User: The target is a CarD-like/TRCF RNAP-interacting domain-containing protein from a Flavobacteriales bacterium.

Target sequence: MASPTDLVPERYEVLKLKNGSEVVGMTRDLGDKIEVTLPMICQLSLVPGTPRTNAIFFPYAPLSSDEKVNIPKLEIVHRNLMNDQFIPYYDNASAKWMEMIENKSIPLANAEDLKVQEVMRRHFDRLLTHEKDSFLEPPDAEFIEEILEDMADQSDFEEFKYARPPKDKKKFH

Starting binder: QARVARKIRAVLDRLDALAAGAAFIAQIDPDDPDPDKPPKPTVSIEPGSEPYRAIRRSLRKRLRELLEEIRQ

In silico complex, binder last:
């Protein structure tokens, strides 16, 4: 027999979390927690020279093989229904993520950046865990600073249009 | 301080997803008055592409800003 939670209707929602992320997904309210199916994080940026917007979707739990996560209500700052205009974009993105989960395939992985991310994760985990011990500088600080500065300063193009909103004033010229 | 740590972890998660090939991009036309028009396709973000590099730079810049907040 299906559990009573399987009878709770799903809704498309946006969940603002304490970490600042906005999680979009299909939710079921389980009382003390929200079950979210195919949770994604969406970031918006303007397409320069047009009134259109790029939506960038990240999986909320990219290392999980489970399509569902439970988010305690204590971690949720507020909830809203997902705007109807965005639902089809979420559906398309979540379907692609589900396909990746089912196929267990990451054909577009950047192997060099995965190694960089492993070093970054360890560095920040040390920094955020050991700060109270009067440690002035984590061992990898200079290396991480180099990566963050060199990649930002050595772009071959001045501006990438997805990450920079155009000013409304461009129509005044 | 715990607030900044949560923000740092969130940005790192997005950078991890980008590097793992698990980020997707779509162009939204929010001013389109035709509700019957299909949405533009959602596509994976290819490594080495212009969108990939720009998103990575933006997220790394945000991480640097958060690192500076911790050092205060």
């Amino acid at each position: 027999m299906a559990s009573p939670t399987d009878l709770v209707p799903e809704r498309y929602e946006v969940l603002k979390l304490k970490n600042g992320s906005e999680v979009v997904g299909m939710t079921r309210d389980l009382g003390d927690k929200i079950e979210v199916t195919l949770p994604m994080i969406c970031q918006l940026s303007l397409v320069p020279g047009t009134p259109r917007t790029n939506a960038i979707f990240f999986p909320y739990a990219p290392l999980s093989s489970d399509e569902k996560v439970n988010i305690p209500k204590l971690e949720i700052v507020h909830r809203n229904l997902m705007n109807d205009q965005f639902i089809p974009y979420y559906d398309n993105a979540s379907a692609k993520w589900m396909e990746m989960i089912e196929n267990k395939s990451i054909p577009l992985a950047n192997a060099e950046d995965l190694k960089v991310q492993e070093v970054m994760r360890r560095h920040f985990d040390r920094l955020l865990t050991h700060e109270k011990d009067s440690f002035l500088e984590p061992p990898d600080a200079e290396f991480i600073e180099e990566i963050l500065e060199d990649m930002a300063d050595q772009s071959d193009f001045e501006e990438f249009k997805y990450a920079r909103p155009p000013k409304d004033k461009k129509k005044f010229h | 301080q715990a607030r900044v740590a949560r923000k740092i972890r969130a940005v790192l998660d997005r950078l991890d997803a980008l590097a793992a090939g698990a980020a997707f991009i779509a162009q939204i036309d929010p001013d389109d008055p035709d509700p019957d028009k299909p949405p533009k396709p959602t596509v994976s973000i290819e490594p080495g592409s212009e969108p990939y590099r720009a998103i990575r730079r933006s997220l790394r810049k945000r991480l640097r800003e958060l690192l500076e907040e911790i050092r205060q």

All structures and binding outcomes here are predicted by a model, not measured.

The first variant combines Lys7→Leu, Pro30→Lys and Tyr52→Glu. Binder Lys7 and Pro30 only graze the target, while Tyr52 hydrogen-bonds to target Asn110 and Asp113. Do these swaps make predicted binding less effective?

Advisor: Yes, far less. Leu7 rests on target Asn19 and Lys30 stays peripheral, but Glu52 has no stable contact. Trading a hydrogen-bonding ring for a negative charge near Asp113 is the likeliest cause.

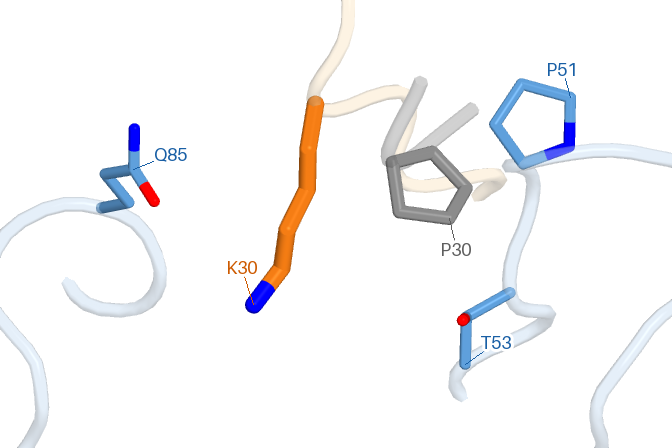
Pro30→Lys near target Pro51, Thr53 and Gln85, with the old side chain gray, the new one orange and target residues blue. Here and below, any dashes link polar atoms that lie close in one sampled model; a bond that most other predictions lack is treated as absent in the text.

User: Quick check on Arg6→Leu, Ala10→Gly and Arg57→Ile: predicted gain, loss or wash? Arg6 lies against target Asn19; the others make glancing contacts.

Advisor: Loss. Leu6 meets target Leu128 and Ile57 meets Glu158 and Glu159, but binder Ile8 and Leu12 lose hydrophobic contacts. Glycine may loosen the first helix.

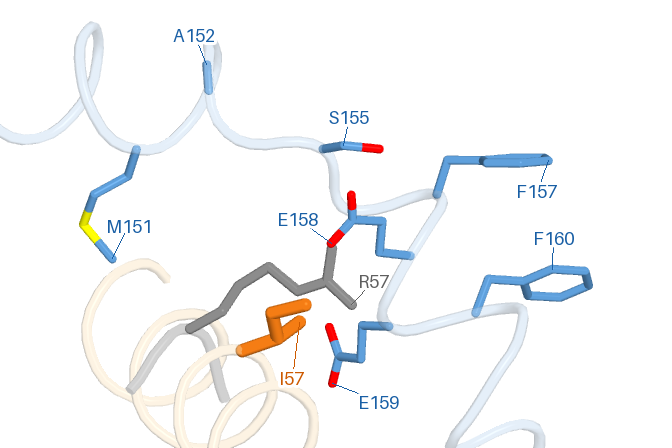
Arg57→Ile near target Met151, Glu158 and Glu159.

User: Do Ala22→Arg and Glu50→Arg compromise predicted binding? Loop residue Ala22 sits against target Pro59, Trp97 and Met100; Glu50, in the second helix, brushes Phe160.

Advisor: No, they improve it, and this becomes the template. Arg22 still contacts target Pro59 and Trp97, while Arg50 skims Glu159. Added positive charge may suit this acidic target, though neither swap forms a salt bridge.

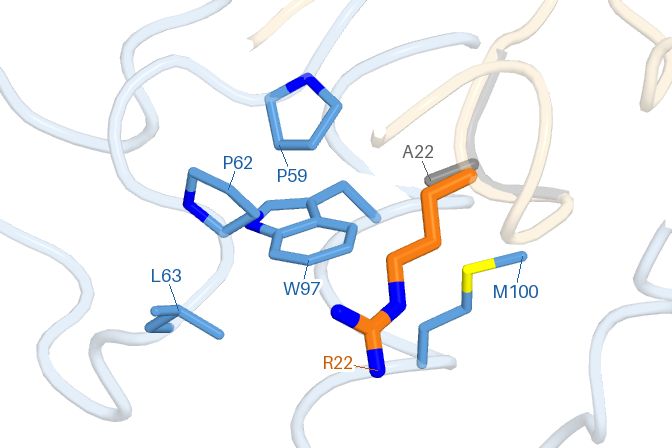
Ala22→Arg beside target Pro59, Trp97 and Met100.

User: Identify the predicted impact of Leu18→Met and Arg60→Glu. Leu18 grazes target Phe58; Arg60 forms a salt bridge with Asp113 and lies against Ile147 and Leu148.

Advisor: Binding strength decreases. Met18 settles against target Phe58, but Glu60 only brushes Met151. Charge reversal removes the bridge to Asp113, which probably outweighs the added packing.

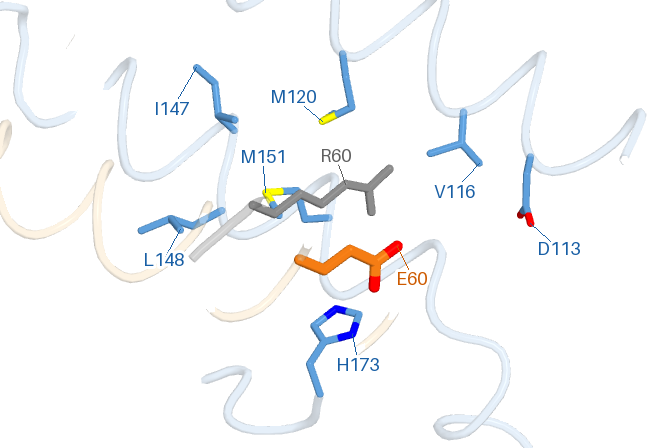
Arg60→Glu near target Asp113, Ile147, Leu148 and Met151.

User: Do Arg14→Ile and Gly21→Ala make the binder less effective in the model? Arg14 hydrogen-bonds to target Ser21 and Gln43 and contacts Ile41 and Phe58. Gly21, just past the first helix, skims Met100 and Pro107 through Ala109.

Advisor: Yes, much less, and the model cannot place the binder reliably. Lost hydrogen bonds could matter, or the loop may need a backbone shape that glycine adopts most easily.

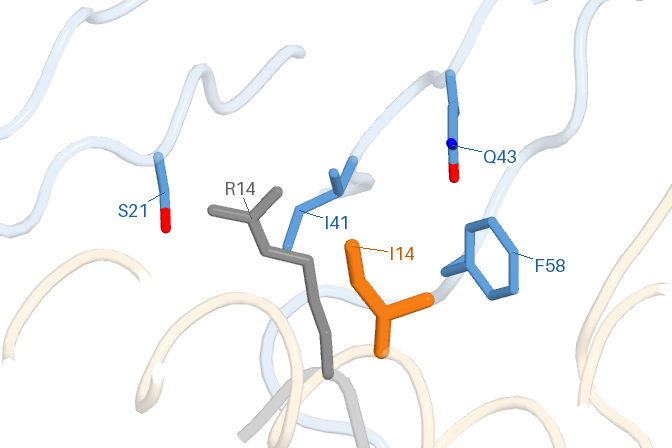
Arg14→Ile with target Ser21, Ile41, Gln43 and Phe58.

User: Ala5→Val, Ala20→Ile and Pro47→Lys: predicted gain, loss or wash? Ala5 touches target Leu128, Ala20 grazes Leu114, and Pro47 lies along Leu108 through Asn110.

Advisor: Loss. Val5 reaches further, and Ile20 nestles among target Pro62, Leu63, Ile106 and Leu114, but Lys47 keeps only Ala109. Binder Ile8, Leu12 and Ala19 lose contacts, suggesting that extra bulk unseats the first helix.

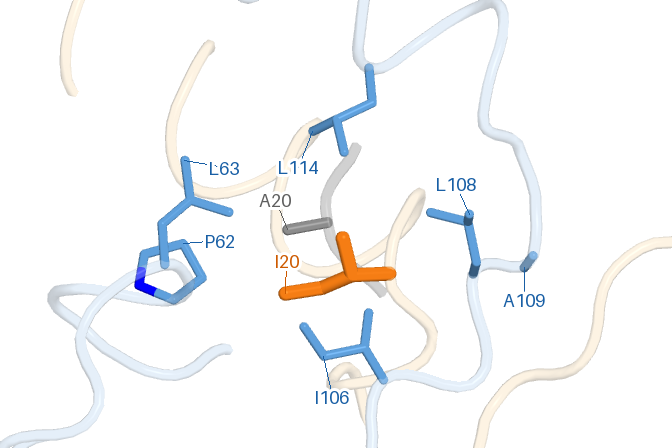
Ala20→Ile among target Pro62, Leu63, Ile106 and Leu114.

User: Do Phe24→Tyr and Ile45→Ala compromise predicted binding? Phe24, in the binder's strand, pairs backbones with target Phe57 and fits among Met40, Lys96, Trp97 and Met100. Ile45 brushes Ile56.

Advisor: Yes. Tyr24 keeps the backbone bond but loses packing with target Phe57 and Met100, and Ala45 has no lasting contact. A hydroxyl may suit this largely nonpolar pocket poorly, or trimming Ile45 may weaken the binder's fold.

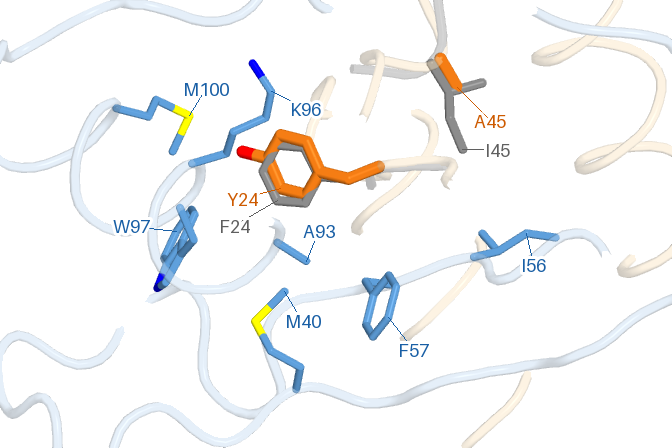
Phe24→Tyr and Ile45→Ala with target Met40, Ile56, Phe57, Trp97 and Met100.

User: What is the predicted impact of Arg14→Leu and Arg50→Pro? Arg14 has its hydrogen bonds to target Ser21 and Gln43, and Arg50 skims Glu159.

Advisor: Binding is about unchanged, so the template stays. Leu14 retains target Ile41 and Phe58, and Pro50 meets Phe160. Arg14's hydrogen bonds look dispensable, which points the earlier failure toward Gly21→Ala or isoleucine's branched shape.

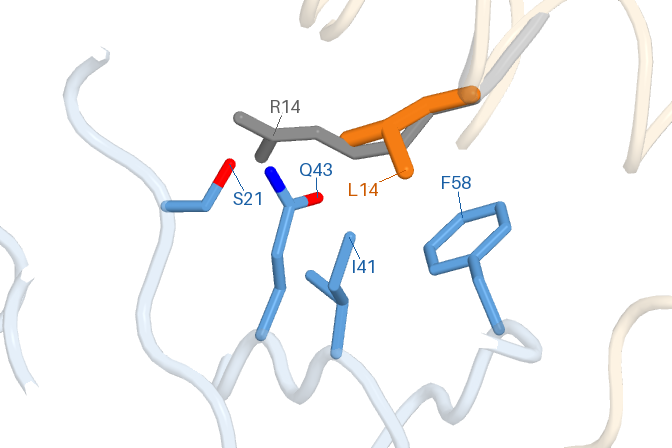
Arg14→Leu with target Ser21, Ile41, Gln43 and Phe58.

User: Do Leu15→Thr, Asp29→Glu and Val43→Glu weaken predicted binding? Asp29 forms a salt bridge with target Arg52, while Leu15 and Val43 lightly touch Gln117 and Lys96 respectively.

Advisor: Yes, severely, leaving no trustworthy binding arrangement. Leu15 and Val43 contribute little directly, so making them polar may disrupt the binder's own packing.

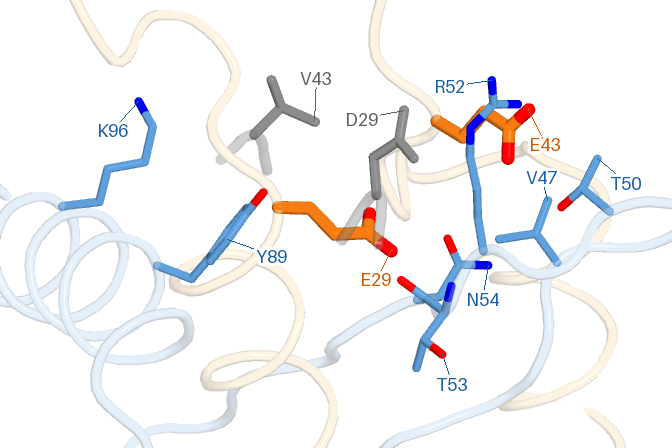
Asp29→Glu and Val43→Glu, overlaid on the template's pose, near target Arg52 and Lys96.

User: Arg6→Glu and Arg57→Met: predicted gain, loss or wash? In the template, Arg6 grazes target Lys18, Asn19 and Glu75, and Arg57 rests on Met151.

Advisor: Wash. Glu6 stays marginal, and Met57 adds target Ala152 and Phe157 without evident benefit. Neither position seems to need its positive charge.

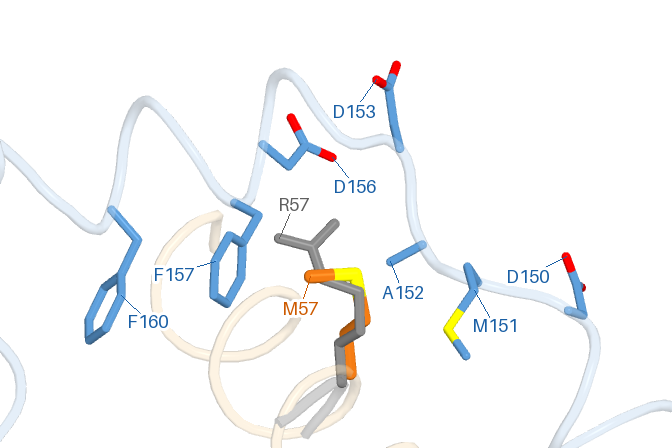
Arg57→Met near target Met151, Ala152 and Phe157.

User: Do Lys40→His and Thr42→Asp compromise predicted binding? In the binder's long loop, Lys40 sits near the like-charged target Arg52, and Thr42 contacts Asn92 and Ala93.

Advisor: Yes. His40 only brushes target Arg164, and Asp42 loses its hold. Any relief of repulsion is probably outweighed by losing threonine's fit against the target helix.

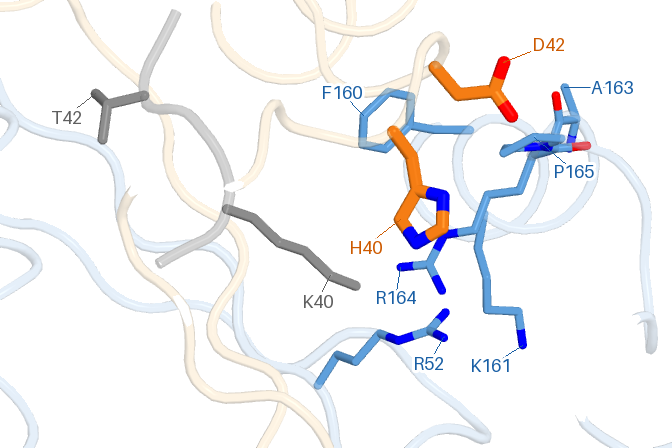
Thr42→Asp and Lys40→His, with the old binder overlaid on the new pose, near target Arg52 and Arg164.

User: Identify the predicted impact of Arg57→Gly and Ile70→Leu. Arg57 contacts target Met151, and Ile70, late in the second helix, skims Leu127 and Leu128.

Advisor: Binding is essentially unaffected. Gly57 gives up its contact, while Leu70 packs against both target leucines. The effects may cancel, or both may be minor.

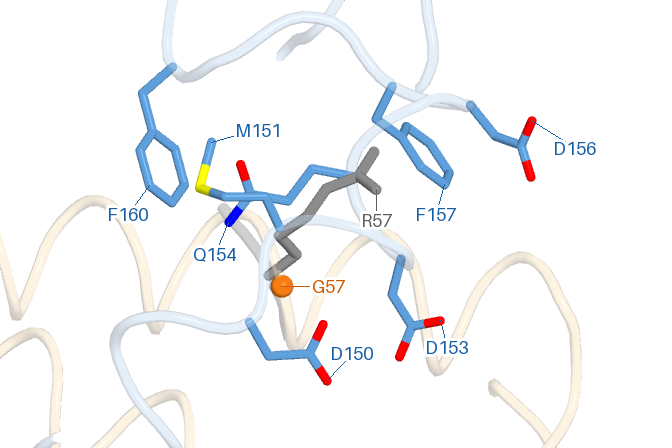
Arg57→Gly near target Met151 and Phe157.

User: Do Lys7→Glu, Asp32→Arg and Lys40→Pro make predicted binding less effective? Lys7 touches target Asn19, Asp32 has no regular partner, and Lys40 remains near Arg52.

Advisor: No, more effective, and this becomes the template. Glu7 keeps target Asn19, Arg32 stays free, and Pro40 rests on Tyr89, which also gains a hydrogen bond with binder Asp29's backbone. Proline plausibly helps by removing repulsion and stiffening the loop, though the three swaps cannot be separated.

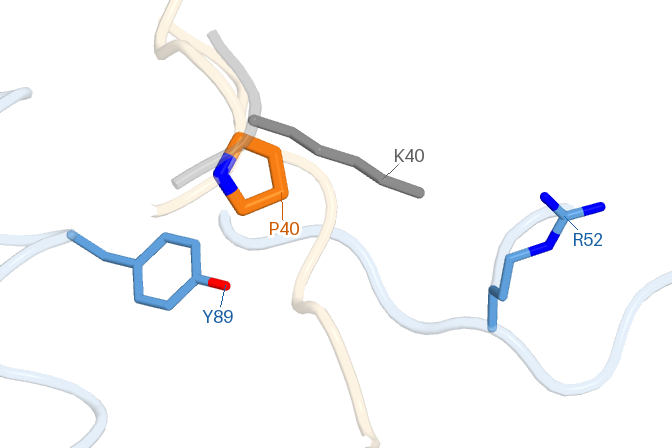
Lys40→Pro with target Arg52 and Tyr89.

User: Ala17→Tyr, Gly21→Met and Arg22→Phe: predicted gain, loss or wash? Ala17 grazes target Phe58, Gly21 skims Met100 and the Pro107 loop, and Arg22 contacts Pro59 and Trp97.

Advisor: A large loss, with no dependable placement. The bulkier side chains may crowd this turn. Both variants replacing Gly21 fare this way, although neither changes it alone.

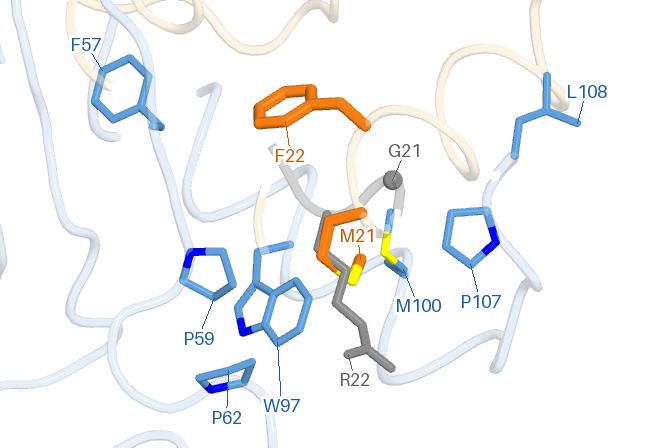
Arg22→Phe and Gly21→Met, overlaid on the template's pose, near target Pro59, Trp97, Met100 and Pro107.

User: Do Ala19→Pro, Arg22→Lys and Pro40→Ser compromise predicted binding? Ala19 makes a backbone hydrogen bond with target Asn110 and touches Asp113 and Leu114. Arg22 lies on Pro59 and Trp97, and Pro40 on Tyr89.

Advisor: Yes, badly, and the binder shifts. Lys22 gains a hydrogen bond to target Pro107's backbone, but Pro19 contacts only Ala109 and Ser40 merely grazes Tyr89. Proline lacks a backbone NH and distorts helices, which could explain the lost Asn110 bond.

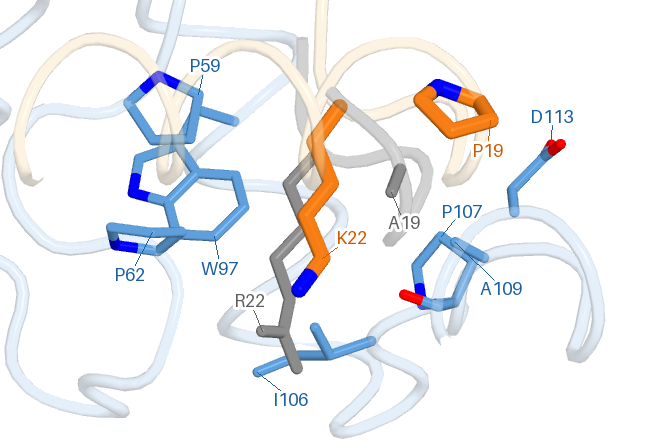
Arg22→Lys and Ala19→Pro near target Trp97, Pro107, Ala109 and Asp113.

User: What is the predicted impact of Gln27→Ile, Thr42→Arg and Arg57→His? Gln27 brushes target Arg52 through Asn54 and Tyr89, Thr42 contacts Asn92 and Ala93, and Arg57 touches Met151.

Advisor: Binding strength falls sharply. Ile27 meets target Arg52 and His57 keeps Met151, but Arg42 loses contact, as Asp42 did. That makes position 42 the main suspect.

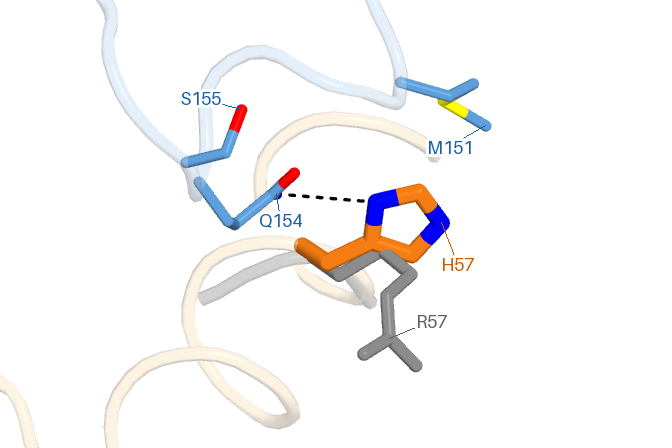
Arg57→His near target Met151, Gln154 and Ser155.

User: Which design comes out best, and what does this target want?

Advisor: The best carries Lys7→Glu, Ala22→Arg, Asp32→Arg, Lys40→Pro and Glu50→Arg. Its predicted binding is far better than the start's, with a confidently modelled interface.

Final binder: QARVAREIRAVLDRLDALAAGRAFIAQIDPDRPDPDKPPPPTVSIEPGSRPYRAIRRSLRKRLRELLEEIRQ

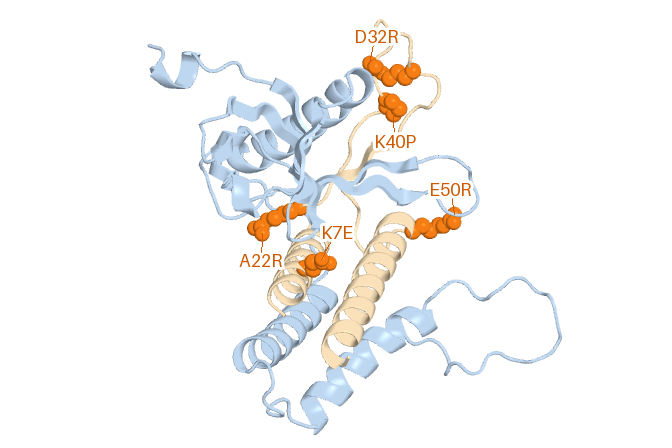
The final complex, with the target pale blue, the binder pale orange and side chains that differ from the start as orange spheres.

The predictions favor binder Phe24, Ala26 and Ile28 pairing backbones with target Phe57, Ala55 and Thr53, with the phenylalanine ring beside Trp97 and Met100. Binder Tyr52, Arg56 and Arg60 supply hydrogen bonding and positive charge around target Asp113, while binder Asp13 and Asp16 pair with target Arg121. Nonpolar binder Ile8, Leu12, Leu63 and Leu67 cover target Phe124, with Ile8 also reaching Leu128.

In the binder's first helix and loops, the predictions favor keeping Ala19, Gly21 and Thr42, and placing proline at 40 against target Tyr89. Positions 6, 14, 50 and 57 tolerate some change. Since swaps always come in groups, the cautions are inferences: avoid acidic residues at 52 or 60, charge at 42, proline at 19, bulk around 21, and polar replacements for Leu15, Phe24 or Val43.